Client: The site on this Apea-like HEPN domain-containing protein mixes acidic and basic side chains with exposed aromatic and aliphatic ones, across both helices and loops. How does a small binder cover the greasy parts while satisfying the charges beside them?

The target is: MIIQLVQDIRKALENNLYFVALSSALTLPDICGKAAYPEESSSRRRYISWYDEEIGKYEKNPEDKENMPYLSGEVIYSLRCSLLHEGNPNMNNDSLRADLPIDHFSLVIEKAKPFDIYSDSSSISNFGDKNIREYSMNVRRICMILCNVAESYYKEYKDKFHFNYEILIGMR

My starting minibinder is: QLTFSQLRRIYLKNHNPFYRKYIRIQKKKEKSSDPEEKKLLEKILEIIEIIYEQLQEFYDSRMKNLDKAEQ

Folding the sequences together gives this model.
């Protein structure tokens, strides 16, 4: 049940259980994607399609002329797979597509600064002119966005969600 | 009279302008060699952070009101 999951994620964030919160939040597009695209057989395409339509397109700057990195569905799905299947919160640059504008991807846990961090710099090497592009994802920010959007999506489209078991929420 | 979809879109659309501005100013601050410019840019980043937190509180409040109206 998506409402209970969202509540649990928010409680995890309040108790500084950030990897539990992130791992759980990254399953929300799995659930919403199946509701939104029941005829799509690829779980990957359902995940990315829901995330990009409901979140990712707002993450991208529509006036961007520099190909600035952002949290696309491809990036978020890659993180989900890395974290949930390998237990690794740091994405390997090889698992990102080589044409993506991110050389180093990391996680930031910061309550007072609710934004991602992006930087680029030249290598200091005398012979290696290398533009190193670093992206640090704010865990609290993405978890809050995922929770808010998934909760709202569920409340609007309850009839699209089918769960295999009954939860007696009204008894609480 | 906002719906869940309208509130969701307002929430998401208001995050993007602040995110884009924050990133651009961070880049400018990192590349500046002027200590006074860095100081000013840091103050601007702090203001953007405050506005972002107020938008989060606004969304949370409106979601709670919408939930009450459905009960």
């Amino acid at each position: 049940m998506i409402i209970q999951l969202v509540q649990d994620i928010r409680k995890a964030l309040e108790n500084n259980l950030y990897f539990v919160a992130l791992s759980s939040a990254l399953t929300l597009p799995d659930i919403c994607g199946k509701a939104a695209y029941p005829e799509e057989s690829s779980s990957r395409r359902r995940y990315i399609s829901w995330y990009d339509e409901e979140i990712g397109k707002y993450e991208k700057n529509p006036e961007d002329k520099e190909n600035m990195p952002y949290l696309s569905g491809e990036v978020i799905y890659s993180l989900r797979c890395s974290l949930l299947h390998e237990g690794n919160p740091n994405m390997n640059n090889d698992s990102l597509r080589a044409d993506l504008p991110i050389d180093h991807f990391s996680l930031v846990i910061e309550k007072a600064k609710p934004f991602d961090i992006y930087s680029d710099s030249s290598s200091i090497s005398n012979f290696g002119d290398k533009n190193i592009r670093e992206y640090s994802m704010n865990v609290r920010r993405i978890c809050m966005i995922l929770c808010n959007v998934a909760e709202s999506y569920y409340k609007e489209y309850k009839d699209k969600f089918h769960f295999n078991y009954e939860i007696l929420i009204g008894m609480r | 009279q906002l719906t869940f979809s309208q509130l969701r879109r307002i929430y998401l659309k208001n995050h993007n302008p602040f995110y884009r501005k924050y990133i651009r100013i961070q880049k400018k601050k990192e590349k500046s060699s002027d200590p006074e410019e860095k100081k000013l840019l840091e103050k601007i980043l702090e203001i953007i952070e405050i506005i972002y937190e107020q938008l989060q509180e606004f969304y949370d409040s409106r979601m709670k009101n919408l939930d009450k109206a459905e009960q």

Consultant: That is best answered swap by swap. All the structures and binding effects I describe are computed, not measured. The binder has two helices, and the first supplies most of the starting contacts, reaching from the target's helices around Y58 and S152 to its loop around F115. Swaps are always in the binder, and each variant is compared with the template, meaning the best design so far.

Client: Good or bad for binding: L12->Y?

Consultant: Bad, by prediction. L12, in the first helix, nestles against the target's Y58 and V149. Tyrosine may be too bulky for that space, but the variant cannot be placed reliably, so this is an inference. The starting design remains the template.

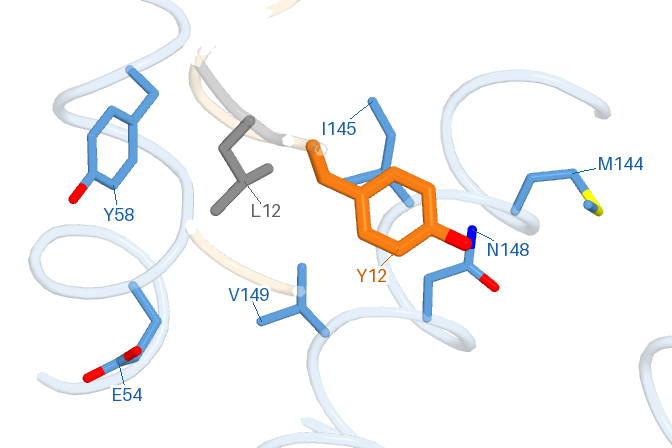
L12->Y near target Y58 and V149, overlaid on the template's pose, with the old side chain gray, the new one orange and target residues blue. Each close-up shows one of several predicted models, with close polar atoms joined by dashes; the text goes by what most predictions agree on, which may be fewer bonds.

Client: What does K27->E together with E49->D do to binding?

Consultant: It is predicted to weaken it. K27 forms salt bridges with the target's E66 and D120, which a glutamate would probably repel. E49, in the second helix, rests against target P114 and F115, and aspartate has less reach. The new arrangement is uncertain, and either swap could be responsible.

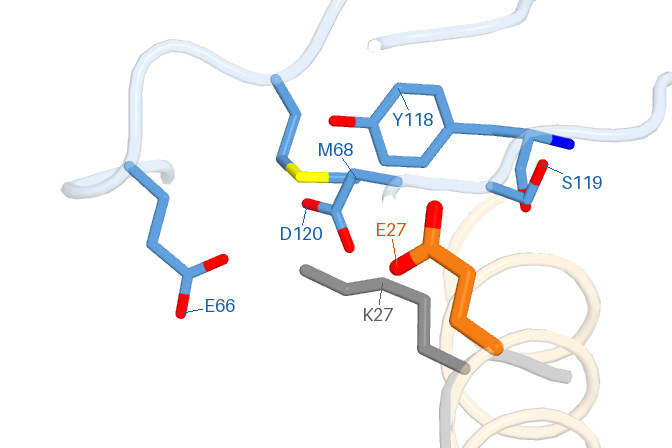
K27->E near target E66 and D120, overlaid on the template's pose.

Client: Should I expect Y22->E to boost binding?

Consultant: No, expect a decline. The binder's Y22 lies against F115 in the target's loop. Trading an aromatic ring for a carboxylate plausibly spoils that hydrophobic contact, though no dependable structure emerges to show it.

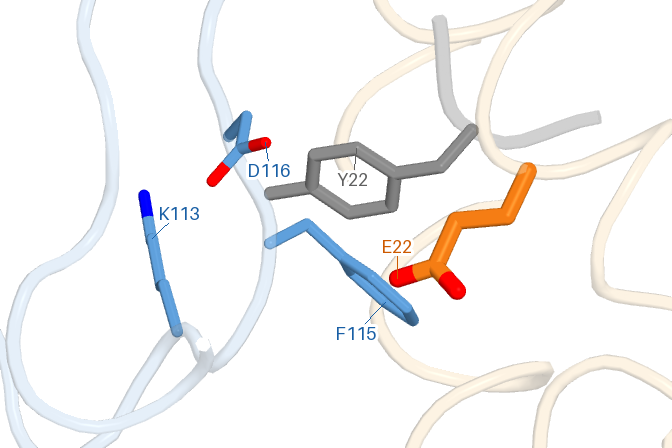
Y22->E near target K113, F115 and D116, overlaid on the template's pose.

Client: Does D67->L make the binder stick better?

Consultant: No, predicted binding gets worse. D67, late in the second helix, pairs with the target's K155. Leucine cannot form that salt bridge, which is a likely cost, although the variant's position on the target is unresolved.

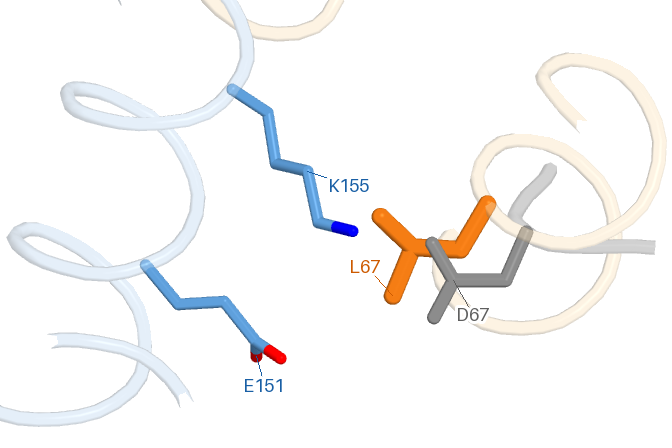
D67->L beside target E151 and K155.

Client: Can R8->L be regarded as beneficial?

Consultant: No, it is predicted to be detrimental. R8, early in the first helix, forms salt bridges with target E54 and E156, hydrogen-bonds to S152, and touches V149 and Y153. Leucine gives up the polar interactions and may fit that space poorly. With no trustworthy pose, I cannot separate lost charge from unsuitable shape.

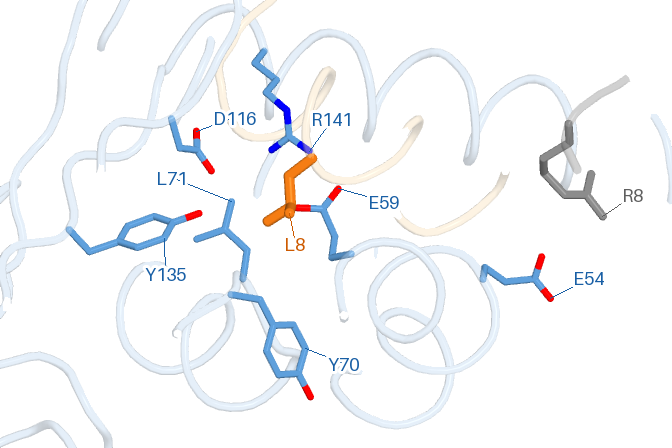
R8->L overlaid on the template's pose, with target residues including E54, E59 and R141.

Client: Good or bad: Y22->E combined with E30->V?

Consultant: Bad, as modelled, and the binding geometry is unclear. Y22 again loses the ring that meets target F115, while the binder's E30 has no stable contact to lose. Y22->E is unfavorable alone, so this says little about valine except that it offers no rescue.

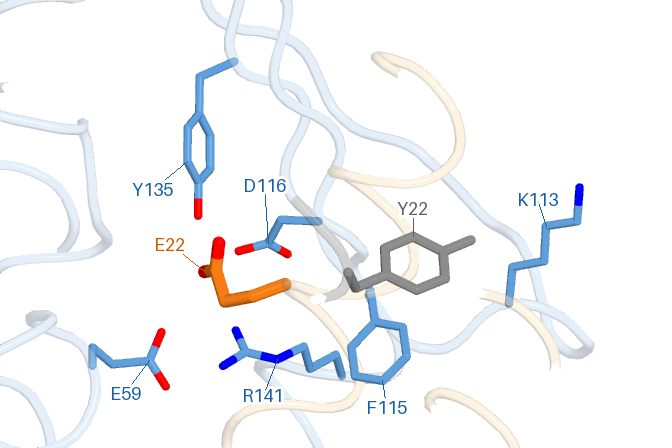
Y22->E from the paired swap, overlaid on the template's pose, with target K113, F115 and D116.

Client: What happens with F4->I plus Y22->F?

Consultant: Predicted binding weakens. The binder's F4 leans on target K155 and E156, and its backbone hydrogen-bonds to S152. Isoleucine lacks that broad, flat face, while phenylalanine at 22 keeps the ring that meets target F115 but drops the hydroxyl. Either could matter, and the variant has no convincing placement.

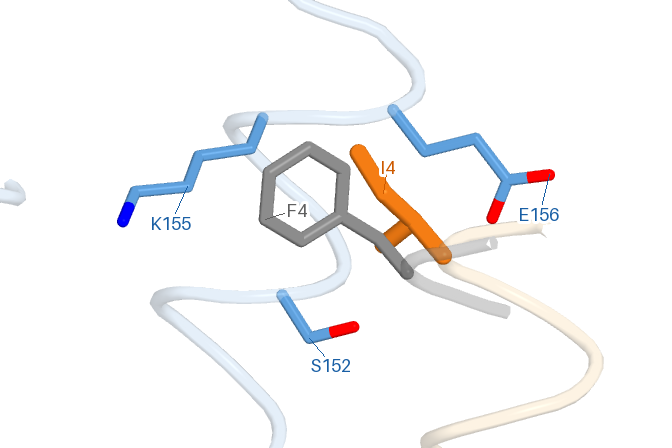
F4->I beside target S152, K155 and E156.

Client: Is a boost likely from R9->I?

Consultant: No, expect a decline. R9 only grazes the target's Y58, and the variant's pose is uncertain, so the contacts don't explain this. Perhaps a positive charge is useful near such an acidic stretch of the target.

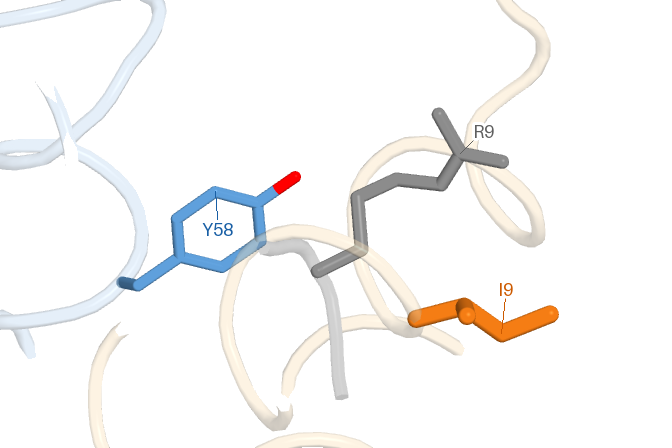
R9->I beside target Y58.

Client: Do R20->K, Y22->D and K27->R together improve the grip?

Consultant: No, the prediction is for worse binding, with no settled pose. R20 hydrogen-bonds to target N61, and lysine offers fewer donors. Aspartate at 22 removes the ring from target F115, while arginine at 27 keeps the charge facing target E66 and D120. I suspect position 22, given the glutamate result, but it isn't isolated here.

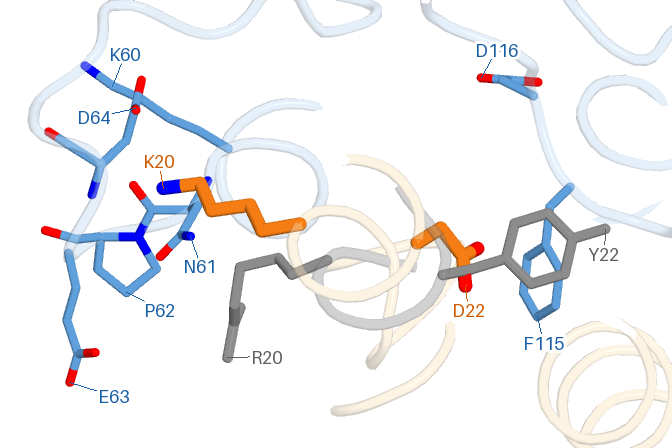
R20->K and Y22->D near target N61, F115 and D116, overlaid on the template's pose.

Client: Would you count F18->S as beneficial?

Consultant: No, it is computed to be detrimental. F18, in the first helix, makes no lasting target contact, and the variant cannot be positioned with confidence. Losing a hydrophobic side chain might unsettle the binder itself, but that is a guess. The template is still the starting design.

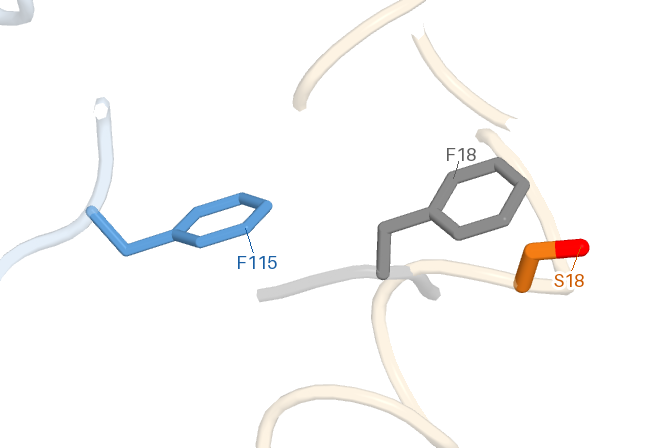
F18->S near target F115, overlaid on the template's pose.

Client: Good or bad for binding: Y11->W?

Consultant: Good, according to the prediction. Y11 touches and hydrogen-bonds to target N148. Tryptophan gives up that bond but keeps the contact and spreads onto M144 and I145 of the same target helix. The binder's N16 also gains a hydrogen bond to target R141. The larger ring seems to suit this nonpolar patch, and the variant becomes the template.

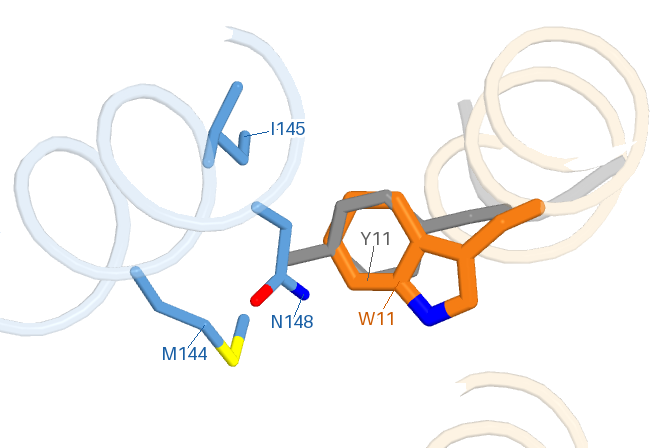
Y11->W against target M144, I145 and N148.

Client: What do R8->K, L12->Y and Q56->Y do as a set?

Consultant: They weaken predicted binding severely, so none is kept. Lysine retains R8's charge but may not reproduce its network with target E54, S152 and E156. Tyrosine at 12, facing target Y58 and V149, was already unfavorable alone. Q56, in the second helix, only brushes target M144 and N148, and a ring could crowd that area. Without a credible pose, the blame can't be divided.

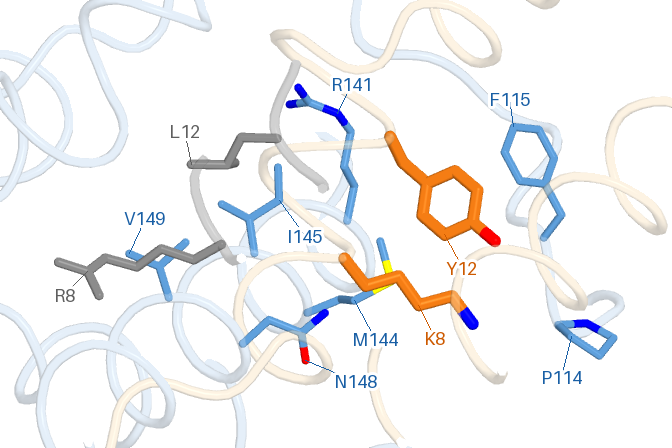
L12->Y and R8->K near target I145, N148 and V149, overlaid on the template's pose.

Client: Should I expect a boost from H15->L with I23->S?

Consultant: Yes, a boost is likely. H15 skims target R141, M144 and I145, whereas leucine settles against I145, a natural hydrophobic partner. Serine at 23 gives up isoleucine's contact with target S119. Elsewhere, the binder's Y19 and Y22 gain contacts with target I117 and Y118 respectively, though Y19 loses a hydrogen bond to the backbone of D120. Leucine is the tempting explanation, but neither swap appears alone. Both enter the template.

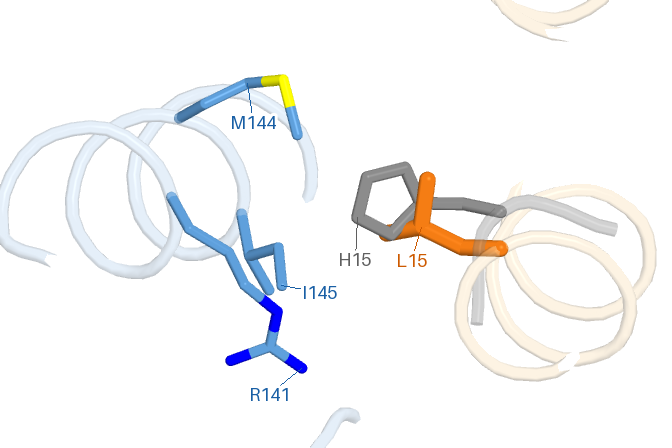
H15->L beside target R141, M144 and I145.

Client: Does the combination of R8->A, E49->N and E53->D make it stick better?

Consultant: Yes, predicted binding improves, and all three carry forward. Alanine abandons R8's salt bridges with target E54 and E156 and makes only slight contact. Meanwhile the binder's F4 and S5 gain contacts with target S152 and E156. Asparagine at 49 still touches target F115, and binder position 53 stays clear of the target.

Those salt bridges are therefore dispensable in this combination. A small side chain at 8 might let the helix settle in a way leucine doesn't, but the templates differ and the other swaps may share the credit.

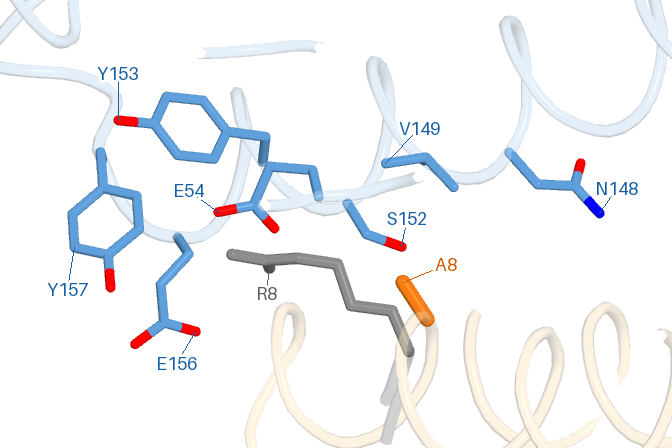
R8->A near target E54, V149, S152 and E156.

Client: Can F18->I be regarded as beneficial?

Consultant: Yes, it is beneficial in the prediction, and joins the template. Neither side chain has a steady hold on the target, so the effect is presumably indirect. The binder's Y22 and N49 gain contact with target I117, while its Q56 and Y59 lose hydrogen bonds to target N148 and E151. Taken with the serine result, this suggests 18 should stay hydrophobic, with its shape influencing how the binder sits.

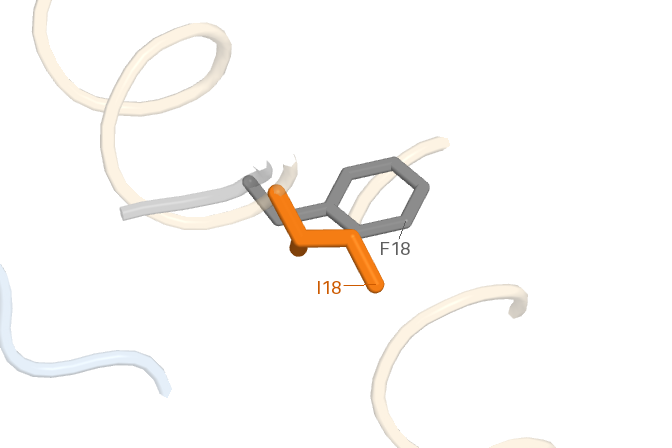
F18->I, with no target residue close enough to be drawn.

Client: Good or bad: L15->Y with Y22->M?

Consultant: Very bad, as predicted, so the template stands. Tyrosine at 15 keeps leucine's contact with target I145 and adds R141, and methionine at 22 still meets target I117. The binder's Q56 and Y59 even regain their hydrogen bonds. However, W11 loses contact with target M144, so the bigger ring at 15 may disturb its neighbor. The contacts don't fully explain so large a drop, and methionine may contribute.

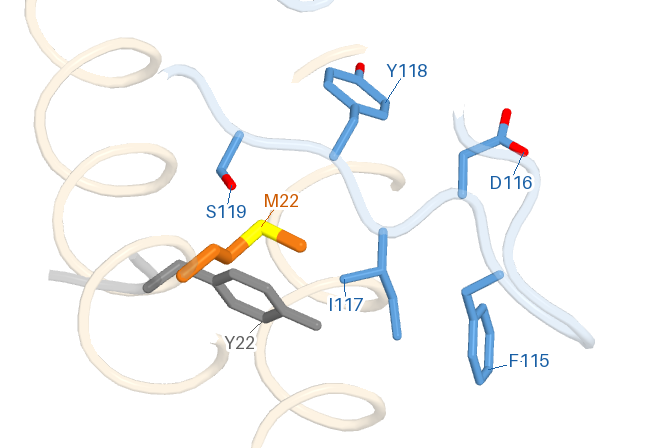
Y22->M beside the target loop from F115 to S119.

Client: What does K13->F do to binding?

Consultant: Nothing notable; predicted binding holds steady. Both lysine and phenylalanine lie against the target's Y58. Lysine's hydrocarbon stem apparently serves as well as a ring, and the template keeps K13.

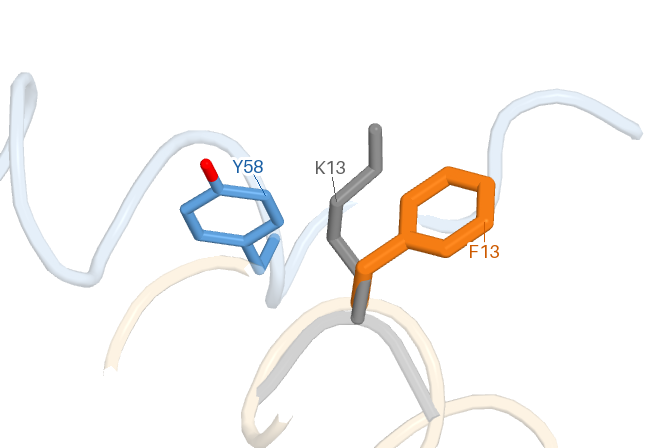
K13->F against target Y58.

Client: Which design comes out best overall?

Consultant: The one carrying R8->A, Y11->W, H15->L, F18->I, I23->S, E49->N and E53->D. It is predicted to bind far better than the start, with a confidently modelled interface.

Its sequence is: QLTFSQLARIWLKNLNPIYRKYSRIQKKKEKSSDPEEKKLLEKILEIINIIYDQLQEFYDSRMKNLDKAEQ

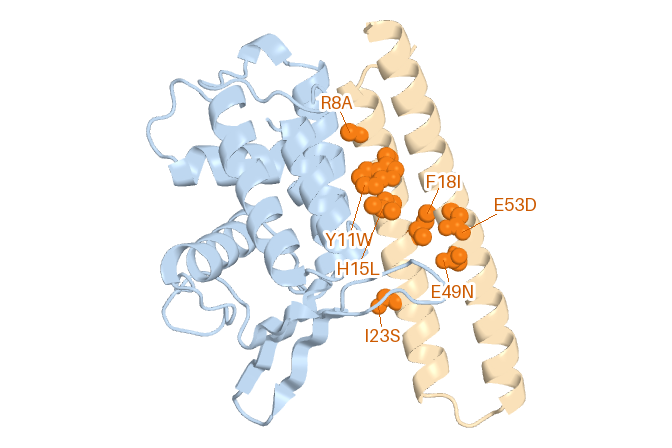
The whole final complex, with the target pale blue, the binder pale orange and side chains that differ from the start as orange spheres.

Client: So what does this target want from a binder?

Consultant: The predictions favor a hydrophobic center on the first helix: a broad ring at 11 over target M144, I145 and N148, and leucines at 12 and 15 around target I145, with L12 also meeting I55 and Y58. They favor keeping the tyrosines at 19 and 22 against target I117, and isoleucine at 18, away from the interface.

Polar groups surround that center. The binder's R9 pairs with target E53 and E54, its N16 hydrogen-bonds to target E59 and R141, and its R20 to the target backbone from Y58 to K60. Near target S152 and K155, the favored design has F4, a small residue at 8, Y59, M63 and an acid at 67.

The predictions argue against tyrosine at 12, an acid at 22, serine at 18, and aliphatic replacements for R9 or D67. Leucine at 8 also fares poorly, and tyrosine at 15 is suspect, though seen only alongside another swap. Added hydrophobic surface seems to pay where it fits the patch around target I145, while the charges at binder positions 9 and 67 are best left in place.